Mutating a minibinder against a FeoA-like protein

The target was the ferrous iron transporter FeoA-like domain-containing protein from Bacteroidota.

Target sequence: MATVIDLEHGQKGIIREFTGITLPIKLLELGCLPGNILELIQVAPFKDPIYINVNGSHIAIRRSLARQIELDIIEDSMGV

Starting binder sequence: QNYAVELFKDEDGDPIIKMTPGGKYGYKELFEALKELAKYAKDKEMKEMLIVTLLAMIDYFKNKDGSLSEKAAEELYNLVKELEQ

Here is the predicted structure of the unmutated complex.
Amino acid sequence: MATVIDLEHGQKGIIREFTGITLPIKLLELGCLPGNILELIQVAPFKDPIYINVNGSHIAIRRSLARQIELDIIEDSMGV
Amino acid sequence: QNYAVELFKDEDGDPIIKMTPGGKYGYKELFEALKELAKYAKDKEMKEMLIVTLLAMIDYFKNKDGSLSEKAAEELYNLVKELEQ
């Protein structure tokens, strides 16, 4: 299952439904809700932490939290 | 109180920085808020969070907003360098 840590710089994903495991309440409060679009904006020099855009909110989080967010990665039609 | 930048903690105690999207906050307001947070960034985790946030601001205001001058970008990079120490 793909998560935020599987995104490339500038890629987007749609946050998936949570199945069988409770997502940390803080992620829900940040707007990391199923169906919302998440974009990877920046990664720190040592690949942690990660800066994302979730439905217009800009959020910096640790990789350990980011790997809990499951996504359907959106493929762009770049270079057709 | 209106804040340009919000600080949270996850359940493991790791910091989370959130910037509320909004047209009334330009790079100057966000940068001043981040400079204020940087004065109190005593641990590696907070410094790393501030570094990634500053780098993302440079990208956002350069590539999406277009309001970032070369002088302003240098100020943001200088703060990054201070945090990397």

All structures and binding outcomes described here were computed, and none was measured.

Step 1. In the binder's second helix, Met49 was mutated to Tyr and Tyr60 to His. Met49 had rested against target Pro49, Ala60 and Ile61, and Tyr60 against target His58. According to the structural model, the pair decreased binding, so the starting design remained the running best. The variant could not be placed reliably on the target. A rigid ring may fit poorly where flexible methionine lay, though either mutation could have been responsible.

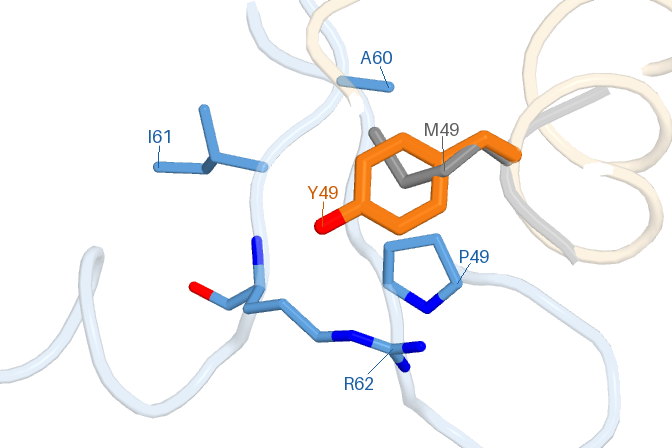
Met49 to Tyr beside target Pro49, Ala60, Ile61 and Arg62, with the old side chain gray, the new one orange and target residues blue. The close-ups each come from a single predicted structure, whose polar contacts are dashed; the text goes by what most predictions agree on, which may be fewer bonds.

Step 2. Binder Pro21, a loop residue grazing target Gly56, became Ile, and Leu55, in the second helix and just reaching target Gln42 and Pro45, became Asn. Predicted binding improved, making this variant the running best. Ile21 lay against target His58, while Asn55 only brushed target Gln42. The new loop contact was a plausible cause, although the mutations were not tested separately.

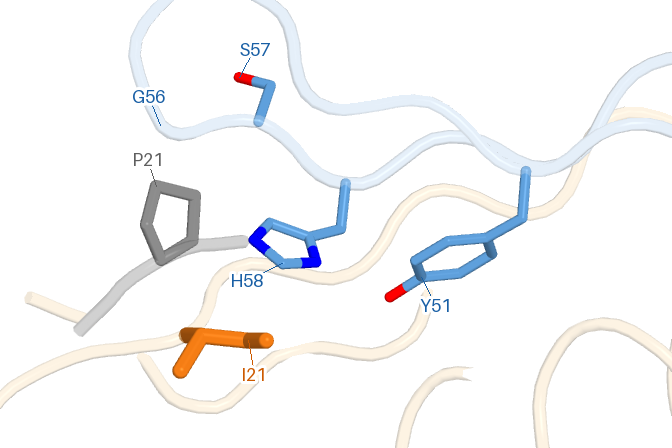
Pro21 to Ile, with target Tyr51, Gly56, Ser57 and His58.

Step 3. Tyr40, in the binder's first helix and without lasting target contact, became Glu, and Thr53, in the second helix against target Tyr51, became Val. Of the two designs, the better predicted binder was the running best. Val53 leaned on target Ala60, and among other rearrangements binder Glu48 lost its salt bridge to target Arg62. That loss may have outweighed the contacts gained.

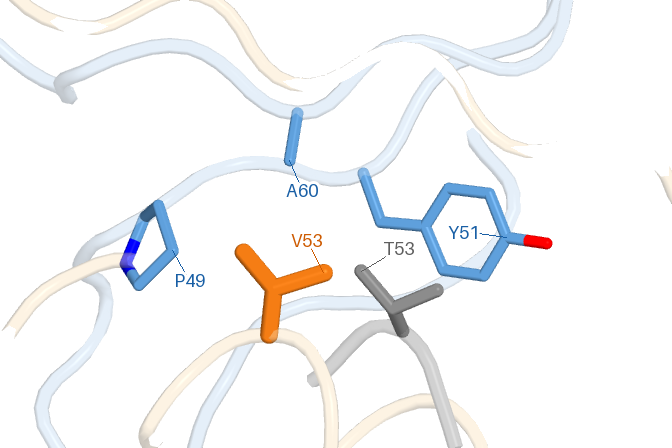
Thr53 to Val, with target Pro49, Tyr51 and Ala60.

Step 4. Binder Asn55, which brushed target Gln42, was returned to Leu, and Val80, in the third helix and off the interface, became Ile. In the prediction, these mutations helped binding greatly, and both were carried forward alongside Ile21. Leu55 settled against target Gln42, and binder Val52 gained contact with target Val43. Leucine probably packed better here than polar asparagine. Ile80 stayed off the interface, so any contribution from it was presumably indirect.

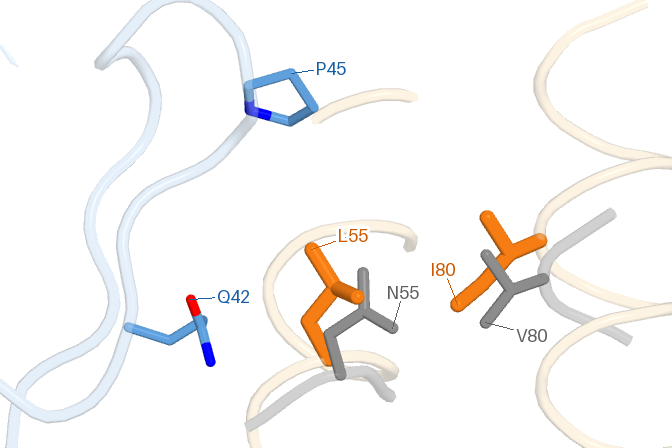
Asn55 to Leu and Val80 to Ile, with target Gln42 and Pro45.

Step 5. Val52 to His and Ala56 to Met both altered the binder's second helix. Val52 had nestled among target Gln42, Val43, Ala44, Pro49 and Tyr51, and Ala56 had touched that same tyrosine. According to the model, binding decreased sharply. His52 traded valine's packing for a hydrogen bond to the backbone of target Asp48. Met56 spread across target Gln42, Val43, Ala44 and Tyr51, while binder Leu55 lost its contact. The larger side chains probably disturbed a close fit.

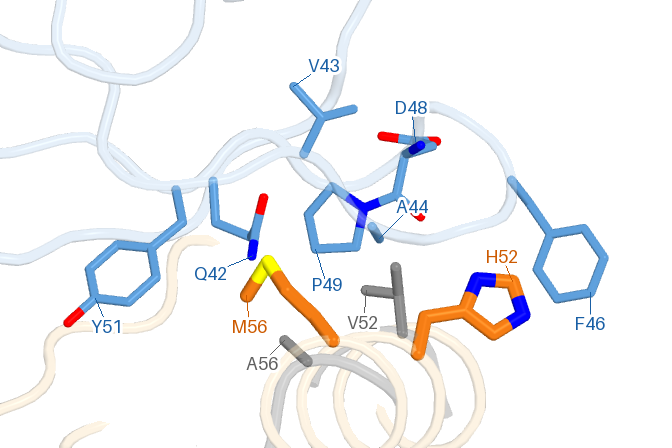
Val52 to His and Ala56 to Met near target Gln42, Asp48 and Tyr51, with the old binder laid onto the new pose.

Step 6. Lys18, on the binder's second strand against target Leu30 and Ile59, became Leu, and Val52, in the patch around target Ala44, became Met. Modelled binding was much reduced. The binder shifted, and although Leu18 added contact with target Lys26, Met52 reached only target Pro45 and Pro49. Long methionine seemed a poor substitute for compact, branched valine.

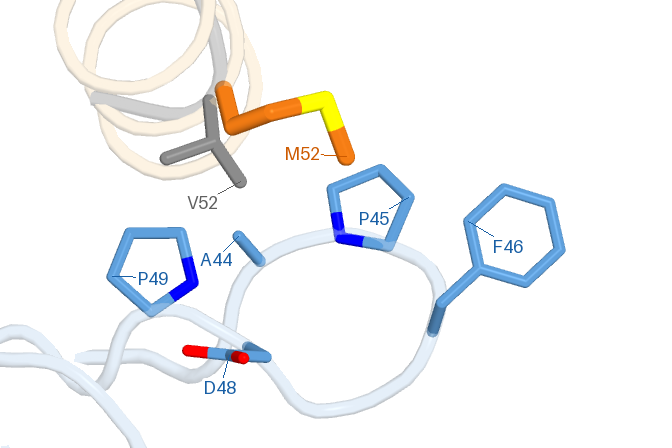
Val52 to Met near target Ala44, Pro45 and Pro49, with the old binder laid onto the new pose.

Step 7. Phe8, on the binder's first strand against target Lys26, became Ile, and Ala56, against target Tyr51, became Ser. The better predicted binder was the running best, by a wide margin. No dependable bound arrangement emerged, so contacts could not show whether losing the ring or adding a hydroxyl mattered more.

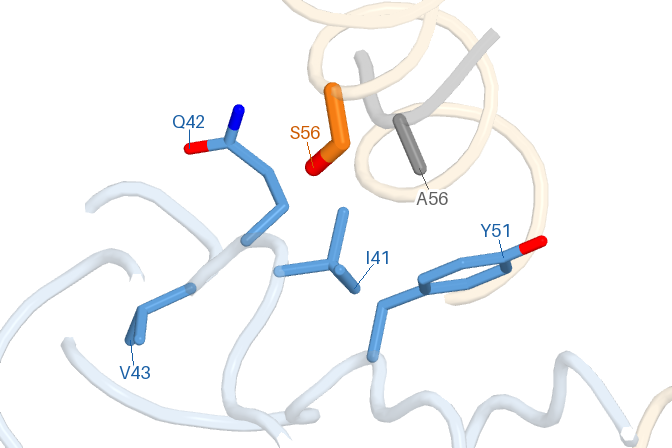
Ala56 to Ser near target Ile41, Gln42, Val43 and Tyr51, with the variant laid onto the earlier pose.

Step 8. Binder Asp10, on the first strand against target Pro24, became Gly, and Met49, against target Pro49, Ala60 and Ile61, became Phe. The pair badly hurt computed binding and left the binder's placement uncertain. Glycine may have loosened the strand, and, as in step 1, an aromatic ring may not have fitted the space that methionine filled.

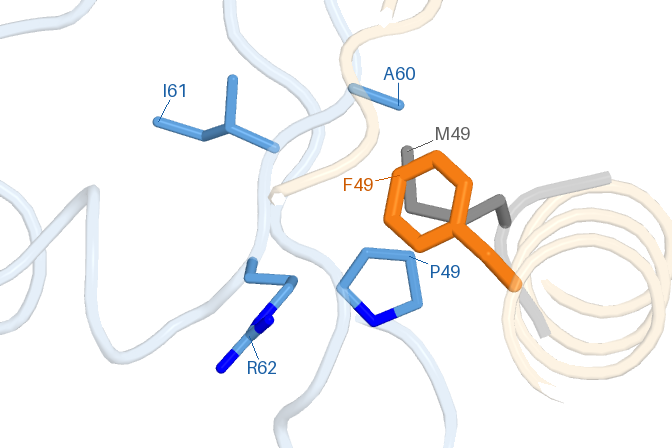
Met49 to Phe, with target Pro49, Ala60, Ile61 and Arg62.

Step 9. The binder received Phe8 to Asp, Glu11 to Leu and Asp14 to Lys. Phe8 had touched target Lys26, loop residue Glu11 had touched target Pro24 and hydrogen-bonded to the backbone of target Ile25, and Asp14 had formed a salt bridge with target Arg62. According to the model, binding decreased. Asp8 gained a salt bridge to target Lys26 but sat near the like charge of target Glu29. Leu11 made no lasting contact, and Lys14 lay against positively charged target Arg62. One new charge pair apparently could not repay these costs.

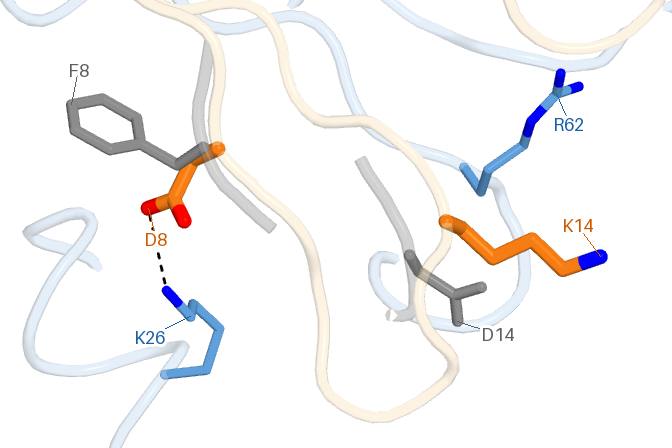
Phe8 to Asp and Asp14 to Lys, with target Lys26 and Arg62.

Step 10. Binder Phe8 and Ile17 both became Tyr, and Thr53 became Trp. Phe8 had rested on target Lys26, Ile17 had shared a backbone hydrogen bond with target Ala60, and Thr53 had skimmed target Tyr51 and Ala60. Predicted binding fell steeply, and the model offered no trustworthy complex. Backbone pairing gains nothing directly from a bigger side chain, and the added bulk may have crowded the interface or the binder's own fold.

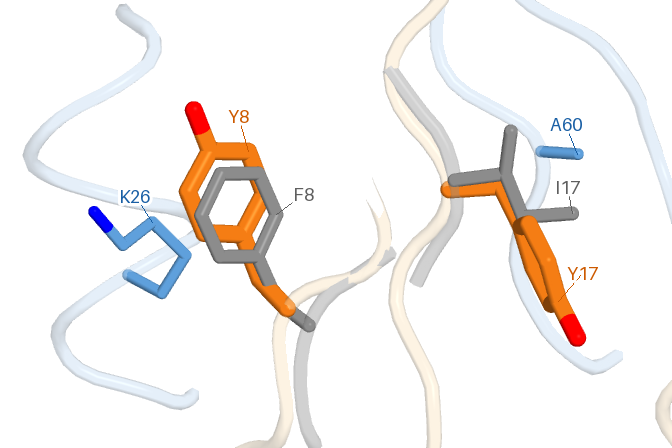
Ile17 to Tyr and Phe8 to Tyr, with target Lys26 and Ala60.

Step 11. Met19, on the binder's second strand, became Lys, and Lys64, in its second helix, became Glu. Met19 had lain against target Tyr51 and paired backbones with target His58, while Lys64 had scarcely reached target Glu39. Of the two designs, the running best was predicted to bind far better. The variant's position was unresolved. Possible causes were a partly buried charge at Lys19 and repulsion between Glu64 and target Glu39.

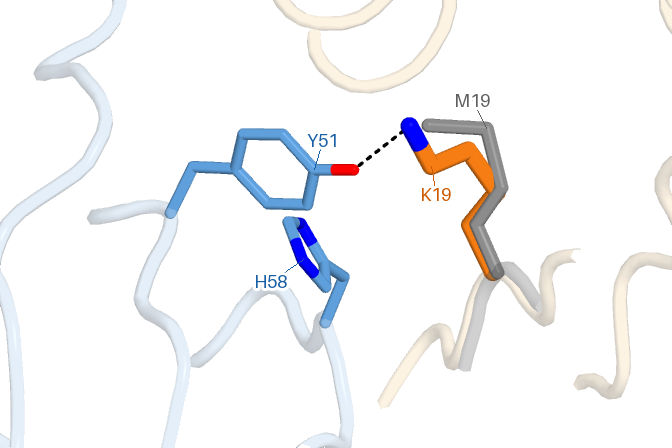
Met19 to Lys, with target Tyr51 and His58.

Step 12. Binder Glu11, which touched target Pro24 and bonded to the backbone of target Ile25, became Asn, and Ala56, against target Tyr51, became Glu. These mutations severely hurt predicted binding, and no reliable complex emerged. Asparagine may have been too short to keep the hydrogen bond, and glutamate too large and charged for alanine's place.

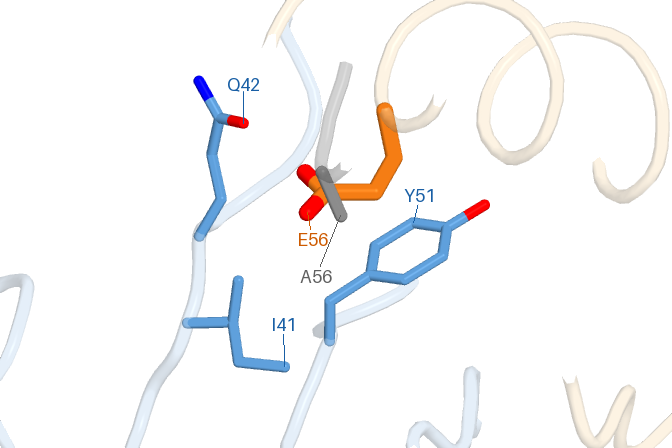
Ala56 to Glu, with target Ile41, Gln42 and Tyr51.

Step 13. In the binder's second helix, Glu48, against target Pro49, became Ala, and Ala56, against target Tyr51, became Gln. According to the structural model, binding decreased greatly. Ala48 lost touch with the target, and Gln56 met target Gln42 and Ala44 instead of the tyrosine. The whole binder moved, giving up the Glu11 hydrogen bond and Ile21's contact with target His58. Making room for glutamine may have displaced these other parts of the interface.

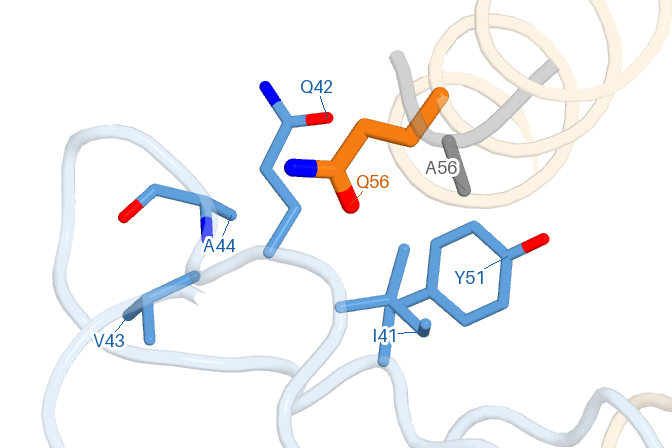
Ala56 to Gln, with target Gln42, Ala44 and Tyr51.

Step 14. Binder Thr53, lightly touching target Tyr51 and Ala60, became Val, and Leu76, in the third helix with no lasting target contact, became Ile. Computed binding was reduced. Val53 rested on target Tyr51, Ile76 stayed off the interface, and binder Glu48 lost contact with target Pro49. These small differences did not clearly explain the result.

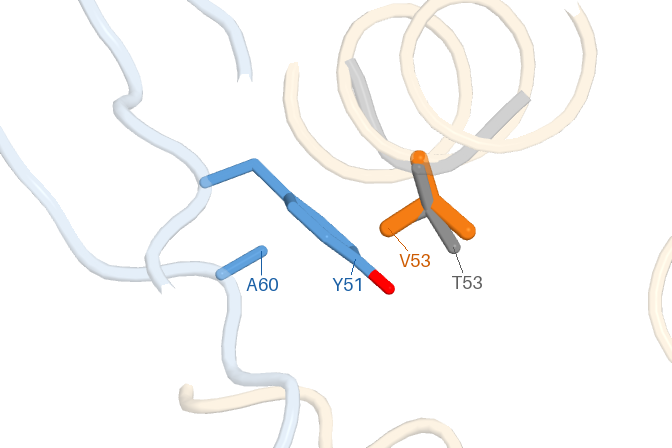
Thr53 to Val, with target Tyr51 and Ala60.

Step 15. The binder received Met19 to Gln, Tyr40 to Glu and Thr53 to Val. Met19 had touched target Tyr51 and paired backbones with target His58, Tyr40 had made no lasting contact, and Thr53 had grazed target Tyr51 and Ala60. The better predicted binder was the variant, which became the running best. Gln19 kept the backbone pairing and hydrogen-bonded to target Tyr51, Val53 lay against the same ring, and Glu40 remained off the interface. An uncharged amide suits a tyrosine hydroxyl, and the other two mutations had lowered predicted binding in step 3, so Gln19 was the likeliest contributor. That step began from a different design, however, so the comparison was imperfect.

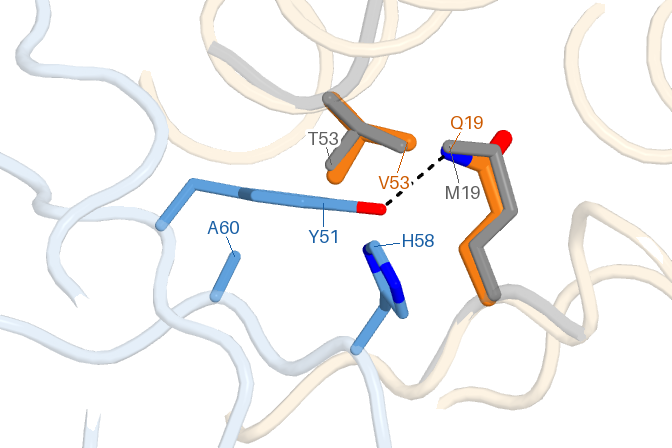
Met19 to Gln and Thr53 to Val, with target Tyr51, His58 and Ala60.

Step 16. Binder Asp10, against target Pro24, became Val, and Ala56, against target Tyr51, became Leu. The pair hurt modelled binding greatly, and the variant could not be positioned with confidence. Leucine is nonpolar like alanine, which suggested that size mattered at binder position 56, though Val10 may have shared the blame.

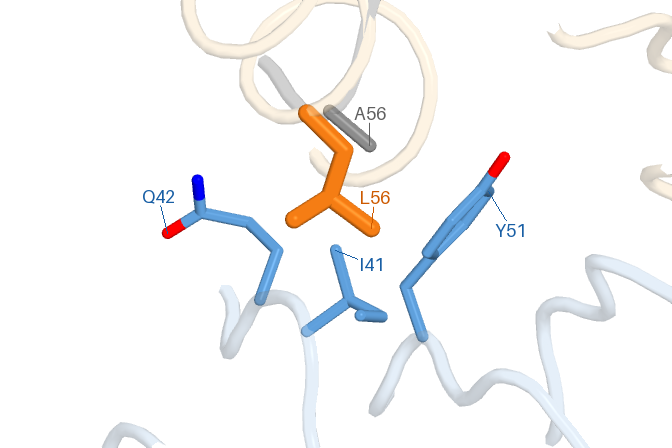
Ala56 to Leu near target Ile41, Gln42 and Tyr51, with the variant laid onto the earlier pose.

Step 17. Binder Val52, seated in the patch around target Ala44 and Pro49, became Tyr, and Leu55, against target Gln42, became Gln. According to the model, binding dropped sharply, with no well-defined complex. Tyrosine was probably too bulky for valine's seat, and polar glutamine may have weakened the neighbouring packing.

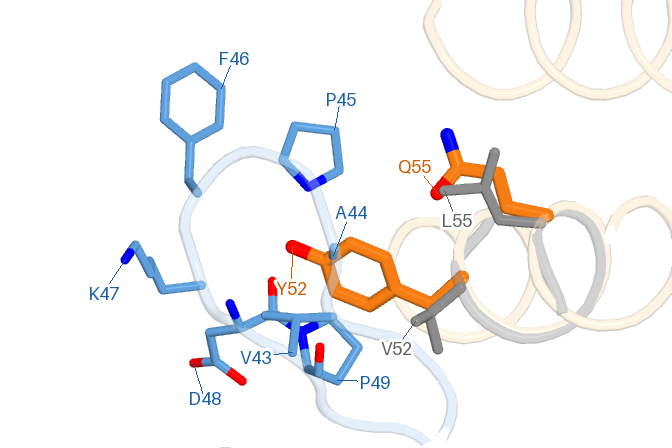
Val52 to Tyr and Leu55 to Gln near target Val43, Ala44, Pro45 and Pro49, with the variant laid onto the earlier pose.

Step 18. On the binder's first strand, Phe8, against target Lys26, became Tyr, and Asp10, against target Pro24, became Asn. Predicted binding was greatly reduced. Both new residues kept their partners, but the binder shifted and its Glu11 lost the hydrogen bond to target Ile25. That loss may have contributed, although the contacts did not explain why such conservative mutations cost so much.

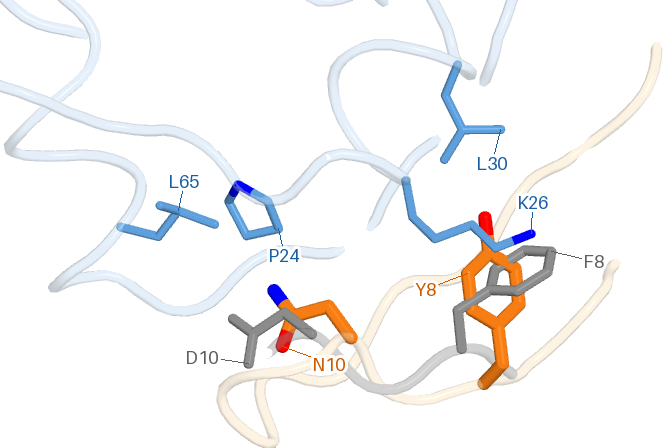
Phe8 to Tyr and Asp10 to Asn, with target Pro24, Lys26, Leu30 and Leu65.

Step 19. Binder Ile21, against target His58, became Tyr, and Glu45, in the second helix and salt-bridged to target Arg62, became Leu. Of the two designs, the running best was predicted to bind better. Tyr21 kept the histidine contact and added a hydrogen bond to target Tyr51. Leu45 still touched the arginine but could not pair with its charge, a loss that probably outweighed the new bond.

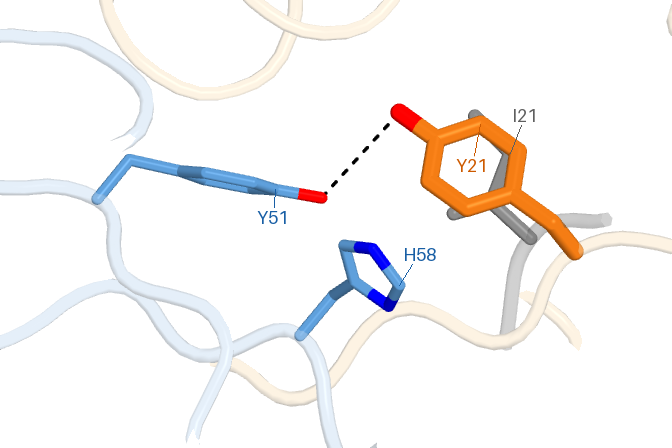
Ile21 to Tyr, with target Tyr51 and His58.

The best design overall came from step 15 and was predicted to bind far better than the start. It carried Met19 to Gln, Pro21 to Ile, Tyr40 to Glu, Thr53 to Val and Val80 to Ile.

Final binder sequence: QNYAVELFKDEDGDPIIKQTIGGKYGYKELFEALKELAKEAKDKEMKEMLIVVLLAMIDYFKNKDGSLSEKAAEELYNLIKELEQ

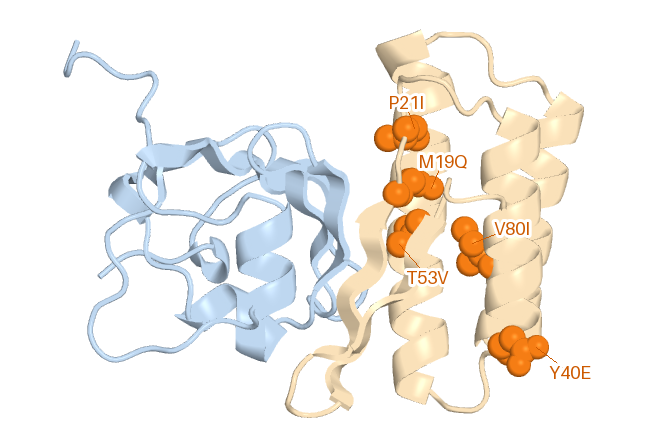
The whole final complex, with the target pale blue, the binder pale orange and side chains that differ from the start as orange spheres.

The predictions favored a binder that held this target with both a strand and a helix. On the strand, binder residues 17 and 19 paired backbones with target Ala60 and His58, while binder Ile16 covered target Pro24, Lys26 and Ile61. The preferred design placed neutral Gln19 within hydrogen-bonding reach of target Tyr51 and nonpolar Ile21 against target His58. It also retained Phe8, Asp10 and Glu11 facing target residues 24 to 26.

Along the binder's helix, the predictions favored closely fitted nonpolar side chains: flexible Met49 against target Pro49, Ala60 and Ile61, compact Val52 in the patch around target Ala44, Leu55 against target Gln42, and small Ala56 against target Tyr51. Acidic binder residues Glu45 and Glu48 complemented target Arg62.

The features to avoid in the binder, judging by predicted binding, were aromatic rings at position 49, anything larger than valine at 52 or alanine at 56, lysine at 19, and loss of either the Glu11 hydrogen bond or the acidic groups near target Arg62. Because every step combined mutations, these preferences were inferred from patterns across variants and were not established one residue at a time.